The starting design was an antibody Fv whose loops sat against a mostly helical face of a TerB family tellurite resistance protein from an unclassified Thiothrix. All structures and outcomes here came from comparing computed models, not from measurement.

Target: MGFFDSFRKQQKPEFTCNEDAVITLMVAMGSIDGELDQNELLALVGLARVNTSLNGASLERSFQFAVKYLKANGAAQSAVDAFSYLPGELHATALSFACLVTMADGVVTNEEESKLMELAEVSNLSEAESQAVINTCIAIMKPVA

Starting design: VH: EVQLQESGPSLVKPSQTLSLTCSVTGDSISKRKWSWIRKFPGNKLEYMGYIAATGDTEYHPSLKSRISITRDTSKNQHYLQLSSVTTEDTATYYCANLWRDYWGEGTLVTVSA VL: DIVLTQSPATLSVTPGDSVSLSCRASQSVDNFLHWYQQKSHESPRLLIKYTTTLMSGIPSRFSGSGSGTDFTLSINSVETEDFGMYFCQQSYDKIHTFGGGTKLEIK

Backbone model:
Amino acid sequence: MGFFDSFRKQQKPEFTCNEDAVITLMVAMGSIDGELDQNELLALVGLARVNTSLNGASLERSFQFAVKYLKANGAAQSAVDAFSYLPGELHATALSFACLVTMADGVVTNEEESKLMELAEVSNLSEAESQAVINTCIAIMKPVA
Amino acid sequence: EVQLQESGPSLVKPSQTLSLTCSVTGDSISKRKWSWIRKFPGNKLEYMGYIAATGDTEYHPSLKSRISITRDTSKNQHYLQLSSVTTEDTATYYCANLWRDYWGEGTLVTVSA
Amino acid sequence: DIVLTQSPATLSVTPGDSVSLSCRASQSVDNFLHWYQQKSHESPRLLIKYTTTLMSGIPSRFSGSGSGTDFTLSINSVETEDFGMYFCQQSYDKIHTFGGGTKLEIK
Repeated sequence: MGFFDSFRKQQKPEFTCNEDAVITLMVAMGSIDGELDQNELLALVGLARVNTSLNGASLERSFQFAVKYLKANGAAQSAVDAFSYLPGELHATALSFACLVTMADGVVTNEEESKLMELAEVSNLSEAESQAVINTCIAIMKPVA
Repeated sequence: EVQLQESGPSLVKPSQTLSLTCSVTGDSISKRKWSWIRKFPGNKLEYMGYIAATGDTEYHPSLKSRISITRDTSKNQHYLQLSSVTTEDTATYYCANLWRDYWGEGTLVTVSA
Repeated sequence: DIVLTQSPATLSVTPGDSVSLSCRASQSVDNFLHWYQQKSHESPRLLIKYTTTLMSGIPSRFSGSGSGTDFTLSINSVETEDFGMYFCQQSYDKIHTFGGGTKLEIK
């Protein structure tokens, strides 16, 4: 072991609560260029607030944490890390949030669906359970007009 | 490039514990679901179980009393232990990630006196 | 366990023939049915996932069809490198199962 653990192993922000992990997953799935403008923030806040645990929480702090995490680790690693932090009983919930963010424009491509199944691979969900979540989110996001 | 390699004894006596190691290079085992599959003489494949990224495990019901899948993320290895083996456990053992079609080369384990 | 029954157990053909391999599930697996090829002394190789999706690098003479409980792997104009074992596998349950295999051999 060398004299530089920090040289060989970079410290990254650590999750301390489920809310931070869910918000980080959402930011990672929704971020394209590494910066989160006000319109993107409002859209993500809107989706997060459908969950009662996230409706009353200080989401600004969680979003600030998530942006810092994303900056340190990149989008793909951040999504996997956040998903892996969450307990197994929240994996369907987490996948649902990832779906909603991915599907926010109302159009679902085969590539997007494949990306979501790839994310679900880290979970203890069966493929059938994962597909059921995705199908439900597709139905919810279908334009009504 | 991701590579999986099984290692362990090729001969095990009945009633002993079969212990195999899967060494993974090119990917982090903490991010994936890793499975063990075995192929019996006569070309029958059996999915034995997996360890998920969370560390949770699921096992084939017929093996549940004898099987353990564990991991050491610092070594990037996962392990199969199968206790109380009999000659019926003679097979080629594979570690795999089926979603990504990653397979080890397989290792033949013979159980005989 | 979801049982996958493959038929025939052996299929003897001449290169150039077209063949179909059957896999029947004991209950519906929706489209979570996959096909593998395994040649002697090699690890299995995924040919088709989700019933119909051909994997990258697999020749277009391979195709899959079916749904629910009845599935077919088709090989148009078998080539000499195609001889070997073929397995279906379901991923509907967390604990997957494989079919008993079909051996494709030269007549």

Binder residues carry H: or L: for the heavy or light chain, numbered sequentially along each, and target residues have no prefix. CDR-H3 lay on an acidic helix, with H:W99 against M117, E118, E121 and E127, H:R100 salt-bridged to E118 and E121, and H:N97 hydrogen-bonded to E121. CDR-H1 and CDR-H2 reached Q77, V80, V122 and N124. The light chain covered the N124–S126 loop and the following helix, where L:Y50 and L:S91 hydrogen-bonded to E127.

The first variant combined H:A53F in CDR-H2, where alanine touched V122, with L:F32P in CDR-L1, where phenylalanine rested on E127, A128 and Q131. Predicted affinity decreased sharply. No reliable binding mode emerged. Crowding at H:53 or loss of the broad ring at L:32 could have been responsible.

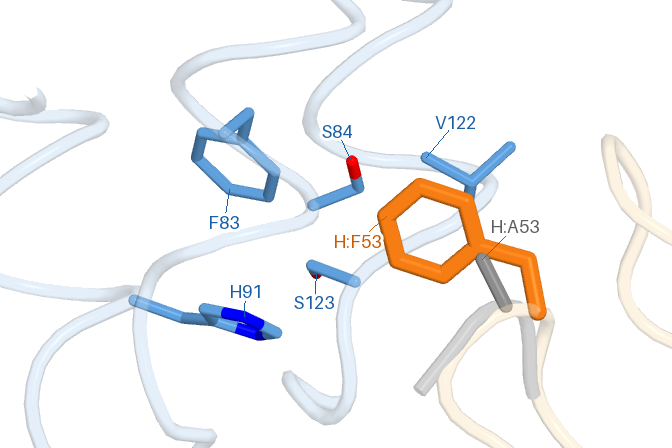
H:A53F near V122 and S84, with the old side chain gray, the new one orange and target residues blue. Each close-up shows one of several predicted models, with close polar atoms joined by dashes; the description keeps to bonds found in a majority of the models.

Next came H:T54Y, at a threonine grazing S84, H91 and V122, and H:W99K, at the tryptophan spanning M117, E118, E121 and E127. The variant ranked worse. Tyrosine packed on S84 and V122, but lysine kept only E121, and the H:N97–E121 and H:R100–E118 bonds disappeared. Thinner coverage of the acidic helix may have outweighed the added packing.

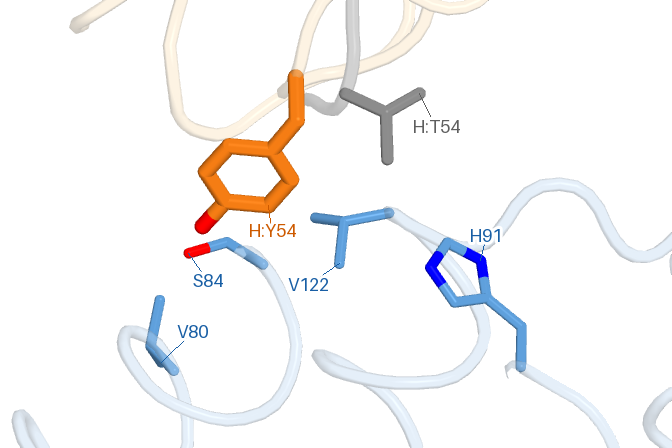
H:T54Y beside V80, S84, H91 and V122.

H:W99F altered the same tryptophan, together with H:D56A, at an aspartate that brushed N124. This was predicted to be beneficial, and both were carried forward. Phenylalanine retained M117, E118 and E121, L:Y50 packed on E127, and H:T54 replaced H:Y50 as the hydrogen-bond partner of N124. The smaller ring may have fitted better, or shedding a negative charge may have suited this acidic target.

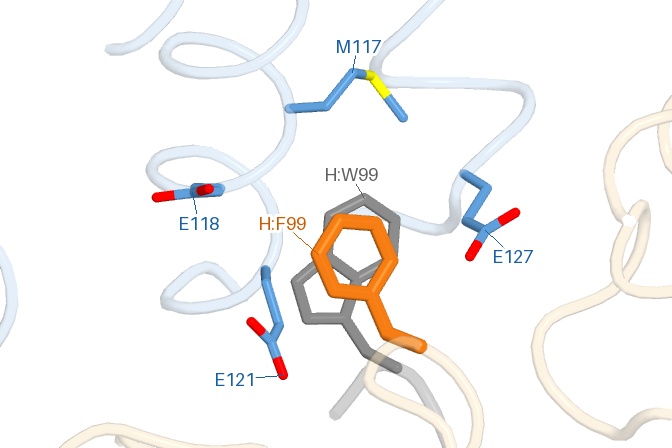
H:W99F with M117, E118, E121 and E127.

In CDR-H1, H:S30G removed a serine lightly touching Q77 and V80, and H:K31L replaced a lysine that now lay on A76 and V80. Predicted affinity increased, making this the best design so far. Leucine settled on A76 and Q77, while glycine just reached V80. A nonpolar side chain plausibly suited this uncharged patch, though glycine could also have relaxed the loop.

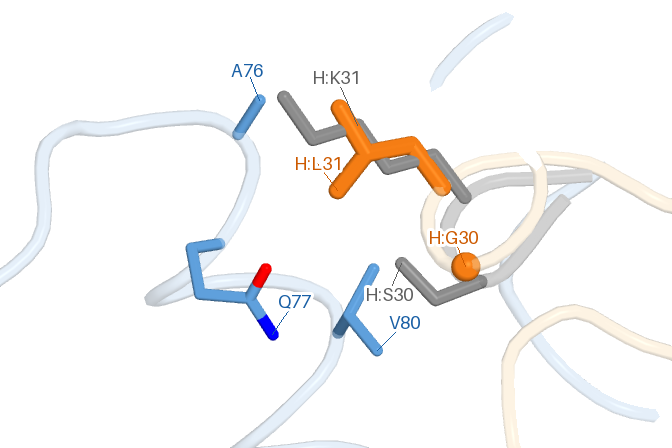
H:K31L and H:S30G near A76, Q77 and V80.

H:K33E reversed the charge of a lysine resting on E121, and H:A53L enlarged the alanine against V80 and V122. The pair was predicted to be highly damaging. The model could not place the Fv with confidence. Repulsion from E121 and crowding at H:53 were both plausible causes.

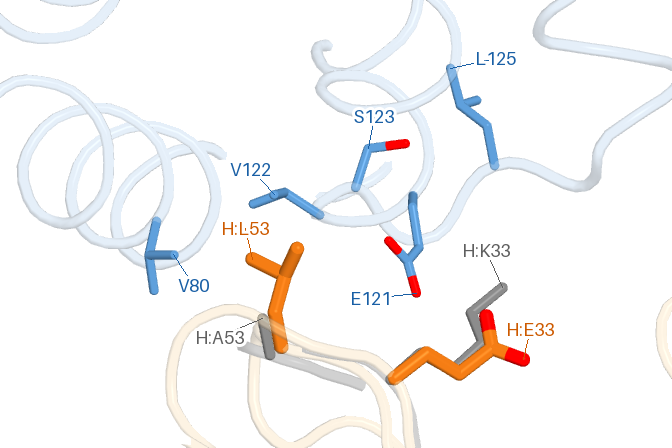
H:A53L and H:K33E near V80, E121 and V122, with the variant laid onto the earlier design's pose.

H:F99N replaced the ring on M117, E118 and E121. With it came L:K94F in CDR-L3, where lysine bonded to the N124 backbone and touched L125 and S126. This variant ranked far worse. Asparagine bonded to E121 but left M117 and E118, and H:N97 lost its own bond to E121. Phenylalanine lay along the target loop but could not donate lysine's hydrogen bond, so both sites probably gave something up.

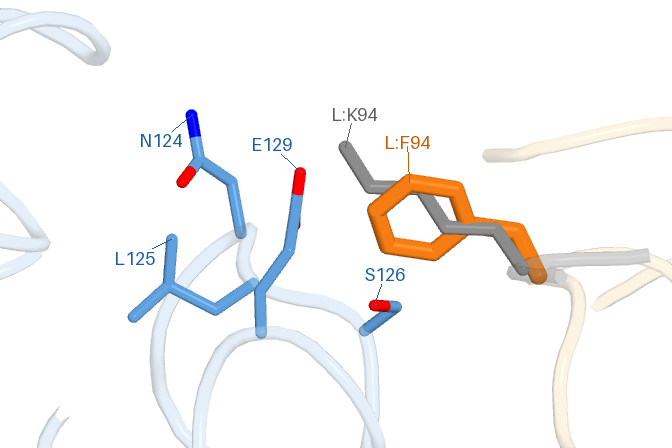
L:K94F against N124, L125 and S126.

H:A52S changed a residue with no steady target contact, while H:R100Y replaced the arginine paired with E118 and E121. Binding was predicted to weaken greatly. No dependable pose was found. Losing the positive charge was an obvious suspect, although an effect of serine on CDR-H2 could not be excluded.

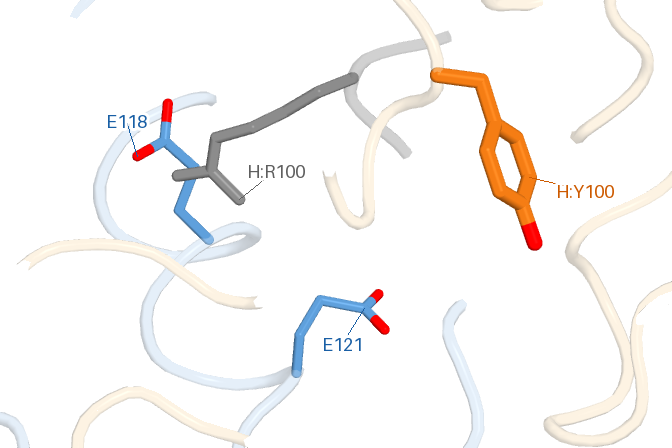
H:R100Y beside E118 and E121.

H:F99Y added a hydroxyl to the ring on the acidic helix, and L:K94R lengthened the basic side chain on the N124–S126 loop. Predicted affinity decreased. Arginine kept the N124 backbone bond and gained a salt bridge to E129 but left L125, while tyrosine touched only M117. The new charge pair apparently did not make up for reduced packing.

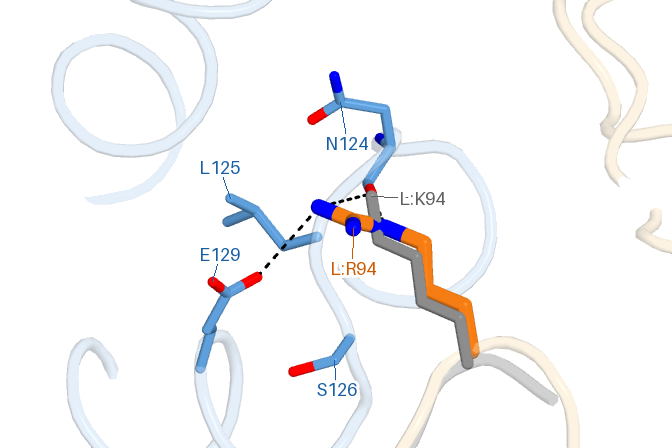
L:K94R with N124, S126 and E129.

H:G30I added bulk at the glycine skimming V80, and L:S91D replaced a serine hydrogen-bonded to E127. Together they were predicted to be strongly deleterious. The complex had no trustworthy pose. Aspartate would have set a negative charge against E127 in place of a hydrogen-bond donor, a likely penalty whatever isoleucine contributed.

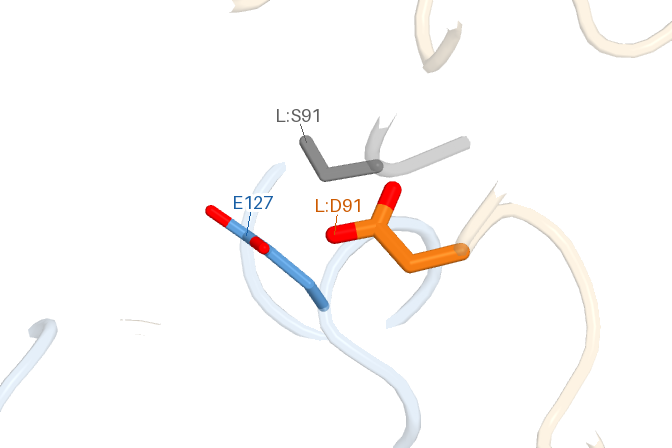
L:S91D next to E127.

H:G30A, again beside V80, was paired with H:F99R, at the ring on M117, E118 and E121. The result was predicted to be neutral, and neither was kept. Alanine made no steady contact. Arginine preserved the ring's packing partners and formed salt bridges to E121 and E127, but H:N97 and H:R100 lost their bonds to E121. It seemed to trade one set of polar interactions for another.

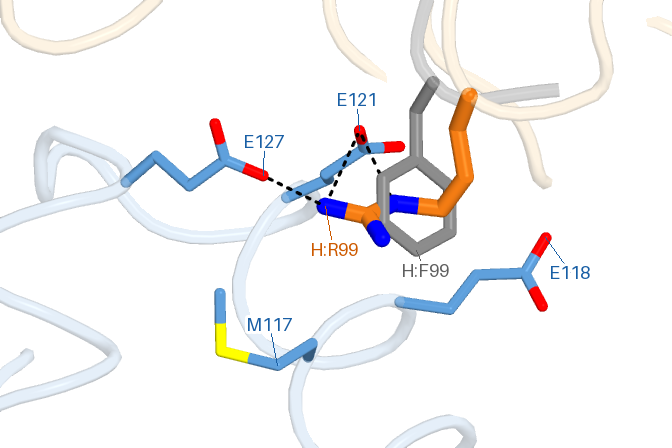
H:F99R among M117, E118, E121 and E127.

H:F99N was then tried with L:F32W, changing the ring on the acidic helix and the ring on E127, A128 and Q131. Predicted affinity decreased steeply. The model gave no convincing arrangement. Asparagine had already appeared in a poorly ranked variant, so this said little about tryptophan itself.

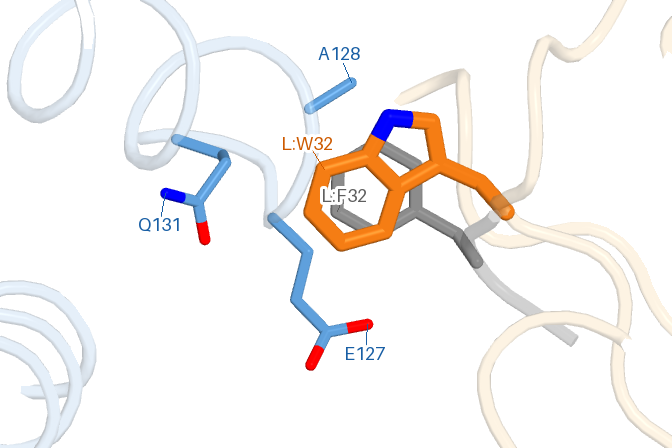
L:F32W near E127, A128 and Q131.

H:I29V in CDR-H1 and H:D101N in CDR-H3 both changed residues without steady target contacts. They were predicted to strengthen binding and joined the best design so far. Neither new residue engaged the target, but H:K33 gained a backbone hydrogen bond to E121, while L:Y50 lost its packing on E127. Subtle loop repositioning or the removal of another negative charge might explain a gain that direct contacts did not.

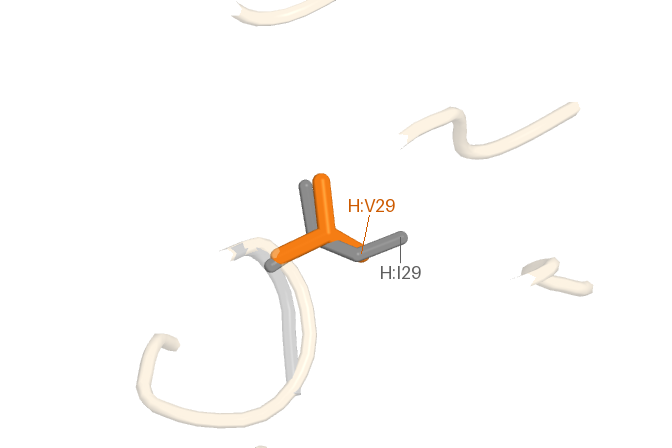
H:I29V, with no target residue close enough to be drawn.

H:F99Y returned at the ring on M117, E118 and E121, now with H:R100I, at the arginine salt-bridged to E121. The combination ranked worse. Tyrosine kept the ring's contacts this time, but isoleucine made no steady ones. H:R32 and H:K33 formed salt bridges to E118 and E121, while the H:N97 and H:K33 hydrogen bonds to E121 were lost. The rearranged network was probably an incomplete replacement.

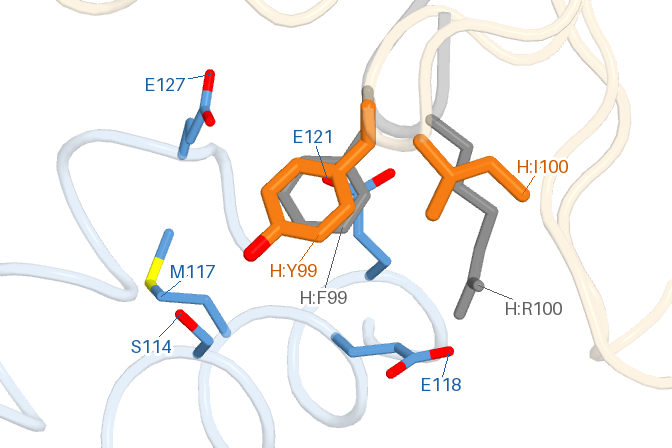
H:F99Y and H:R100I near M117, E118, E121 and E127.

In CDR-H2, H:A53T replaced the alanine on V80, and H:T54N replaced a threonine now packed on F83 and S84. This was predicted to be very damaging. The new threonine hydrogen-bonded to S84 and the V122 backbone, but asparagine lost F83, H:L31 moved from A76 and Q77 to V80, and H:K33 lost its backbone bond to E121. The added bonds seemed to come at the cost of displacing the heavy chain.

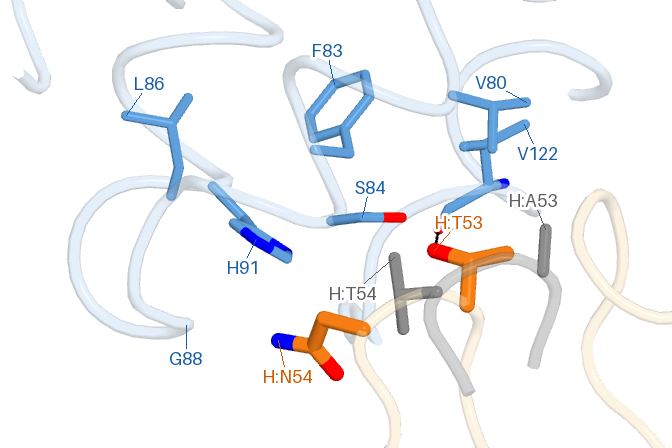
H:T54N and H:A53T near V80, F83, S84 and V122.

H:L31P changed the leucine on A76 and Q77, and L:Y92F removed the hydroxyl from a tyrosine on A128. Both together were predicted to be tolerated, with no clear gain, and were not retained. Phenylalanine still covered A128, suggesting that the hydroxyl was dispensable. Proline only skimmed V80 and V122, but a new bond from H:K33 to the L125 backbone may have offset the lost packing.

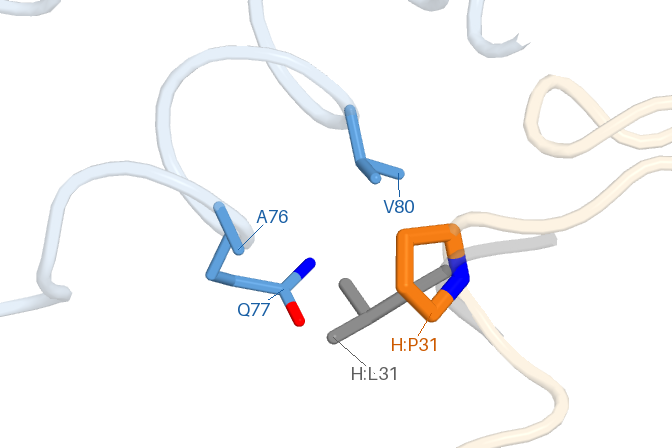
H:L31P near A76, Q77 and V80.

H:K33R replaced the lysine that packed on and backbone-bonded to E121, while H:A53N replaced the alanine on V80. The variant ranked much worse. Arginine left E121 for the backbone of S123 and L125, and asparagine shifted to V122. Keeping the charge was evidently not enough, although the larger side chain at H:53 may again have disturbed the fit.

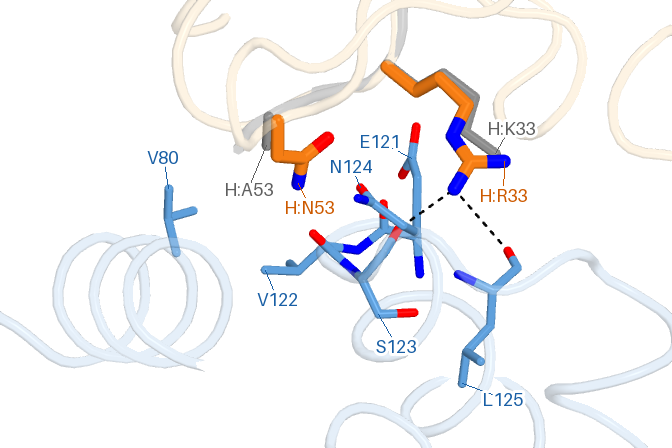
H:K33R and H:A53N near V80, E121, V122, S123 and L125.

H:F99L and L:F32V exchanged the rings on M117, E118 and E121 and on E127, A128 and Q131 for aliphatic side chains. Binding was predicted to weaken. Leucine had no steady contact, valine reached only E127, and H:K33, H:N97 and H:R100 all lost their bonds to E121. New light-chain hydrogen bonds to E127 and Q131 apparently could not compensate for the shorter reach.

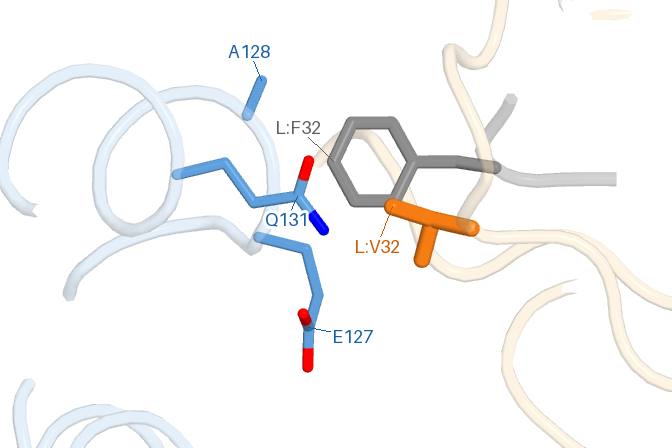
L:F32V beside E127, A128 and Q131.

The best design overall carried H:I29V, H:S30G, H:K31L, H:D56A, H:W99F and H:D101N. It ranked far better than the start and had a confidently predicted interface.

Final design: VH: EVQLQESGPSLVKPSQTLSLTCSVTGDSVGLRKWSWIRKFPGNKLEYMGYIAATGATEYHPSLKSRISITRDTSKNQHYLQLSSVTTEDTATYYCANLFRNYWGEGTLVTVSA VL: DIVLTQSPATLSVTPGDSVSLSCRASQSVDNFLHWYQQKSHESPRLLIKYTTTLMSGIPSRFSGSGSGTDFTLSINSVETEDFGMYFCQQSYDKIHTFGGGTKLEIK

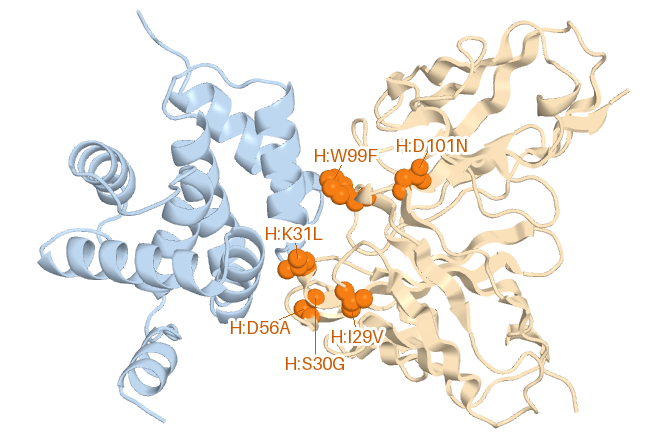
The whole final complex, with the target pale blue, the binder pale orange and side chains that differ from the start as orange spheres.

Because substitutions came in pairs, individual preferences remain inferences. The predictions favor a binder that surrounds E121 with H:K33, H:N97 and a positive H:R100, and covers the adjacent M117 and E118 with phenylalanine at H:99, where arginine also appeared acceptable. On the light chain, they favor hydrogen-bond donors to E127 at L:50 and L:91, phenylalanine at L:32, an aromatic ring on A128 at L:92, and lysine at L:94 for the N124 backbone. The A76–S84 helix appears to suit nonpolar packing from H:31, a small alanine at H:53 and threonine at H:54. The predictions argue against acidic residues facing E121 or E127, anything larger than alanine at H:53, shorter side chains at H:99 or L:32, and new polar contacts gained at the expense of existing packing or the network around E121.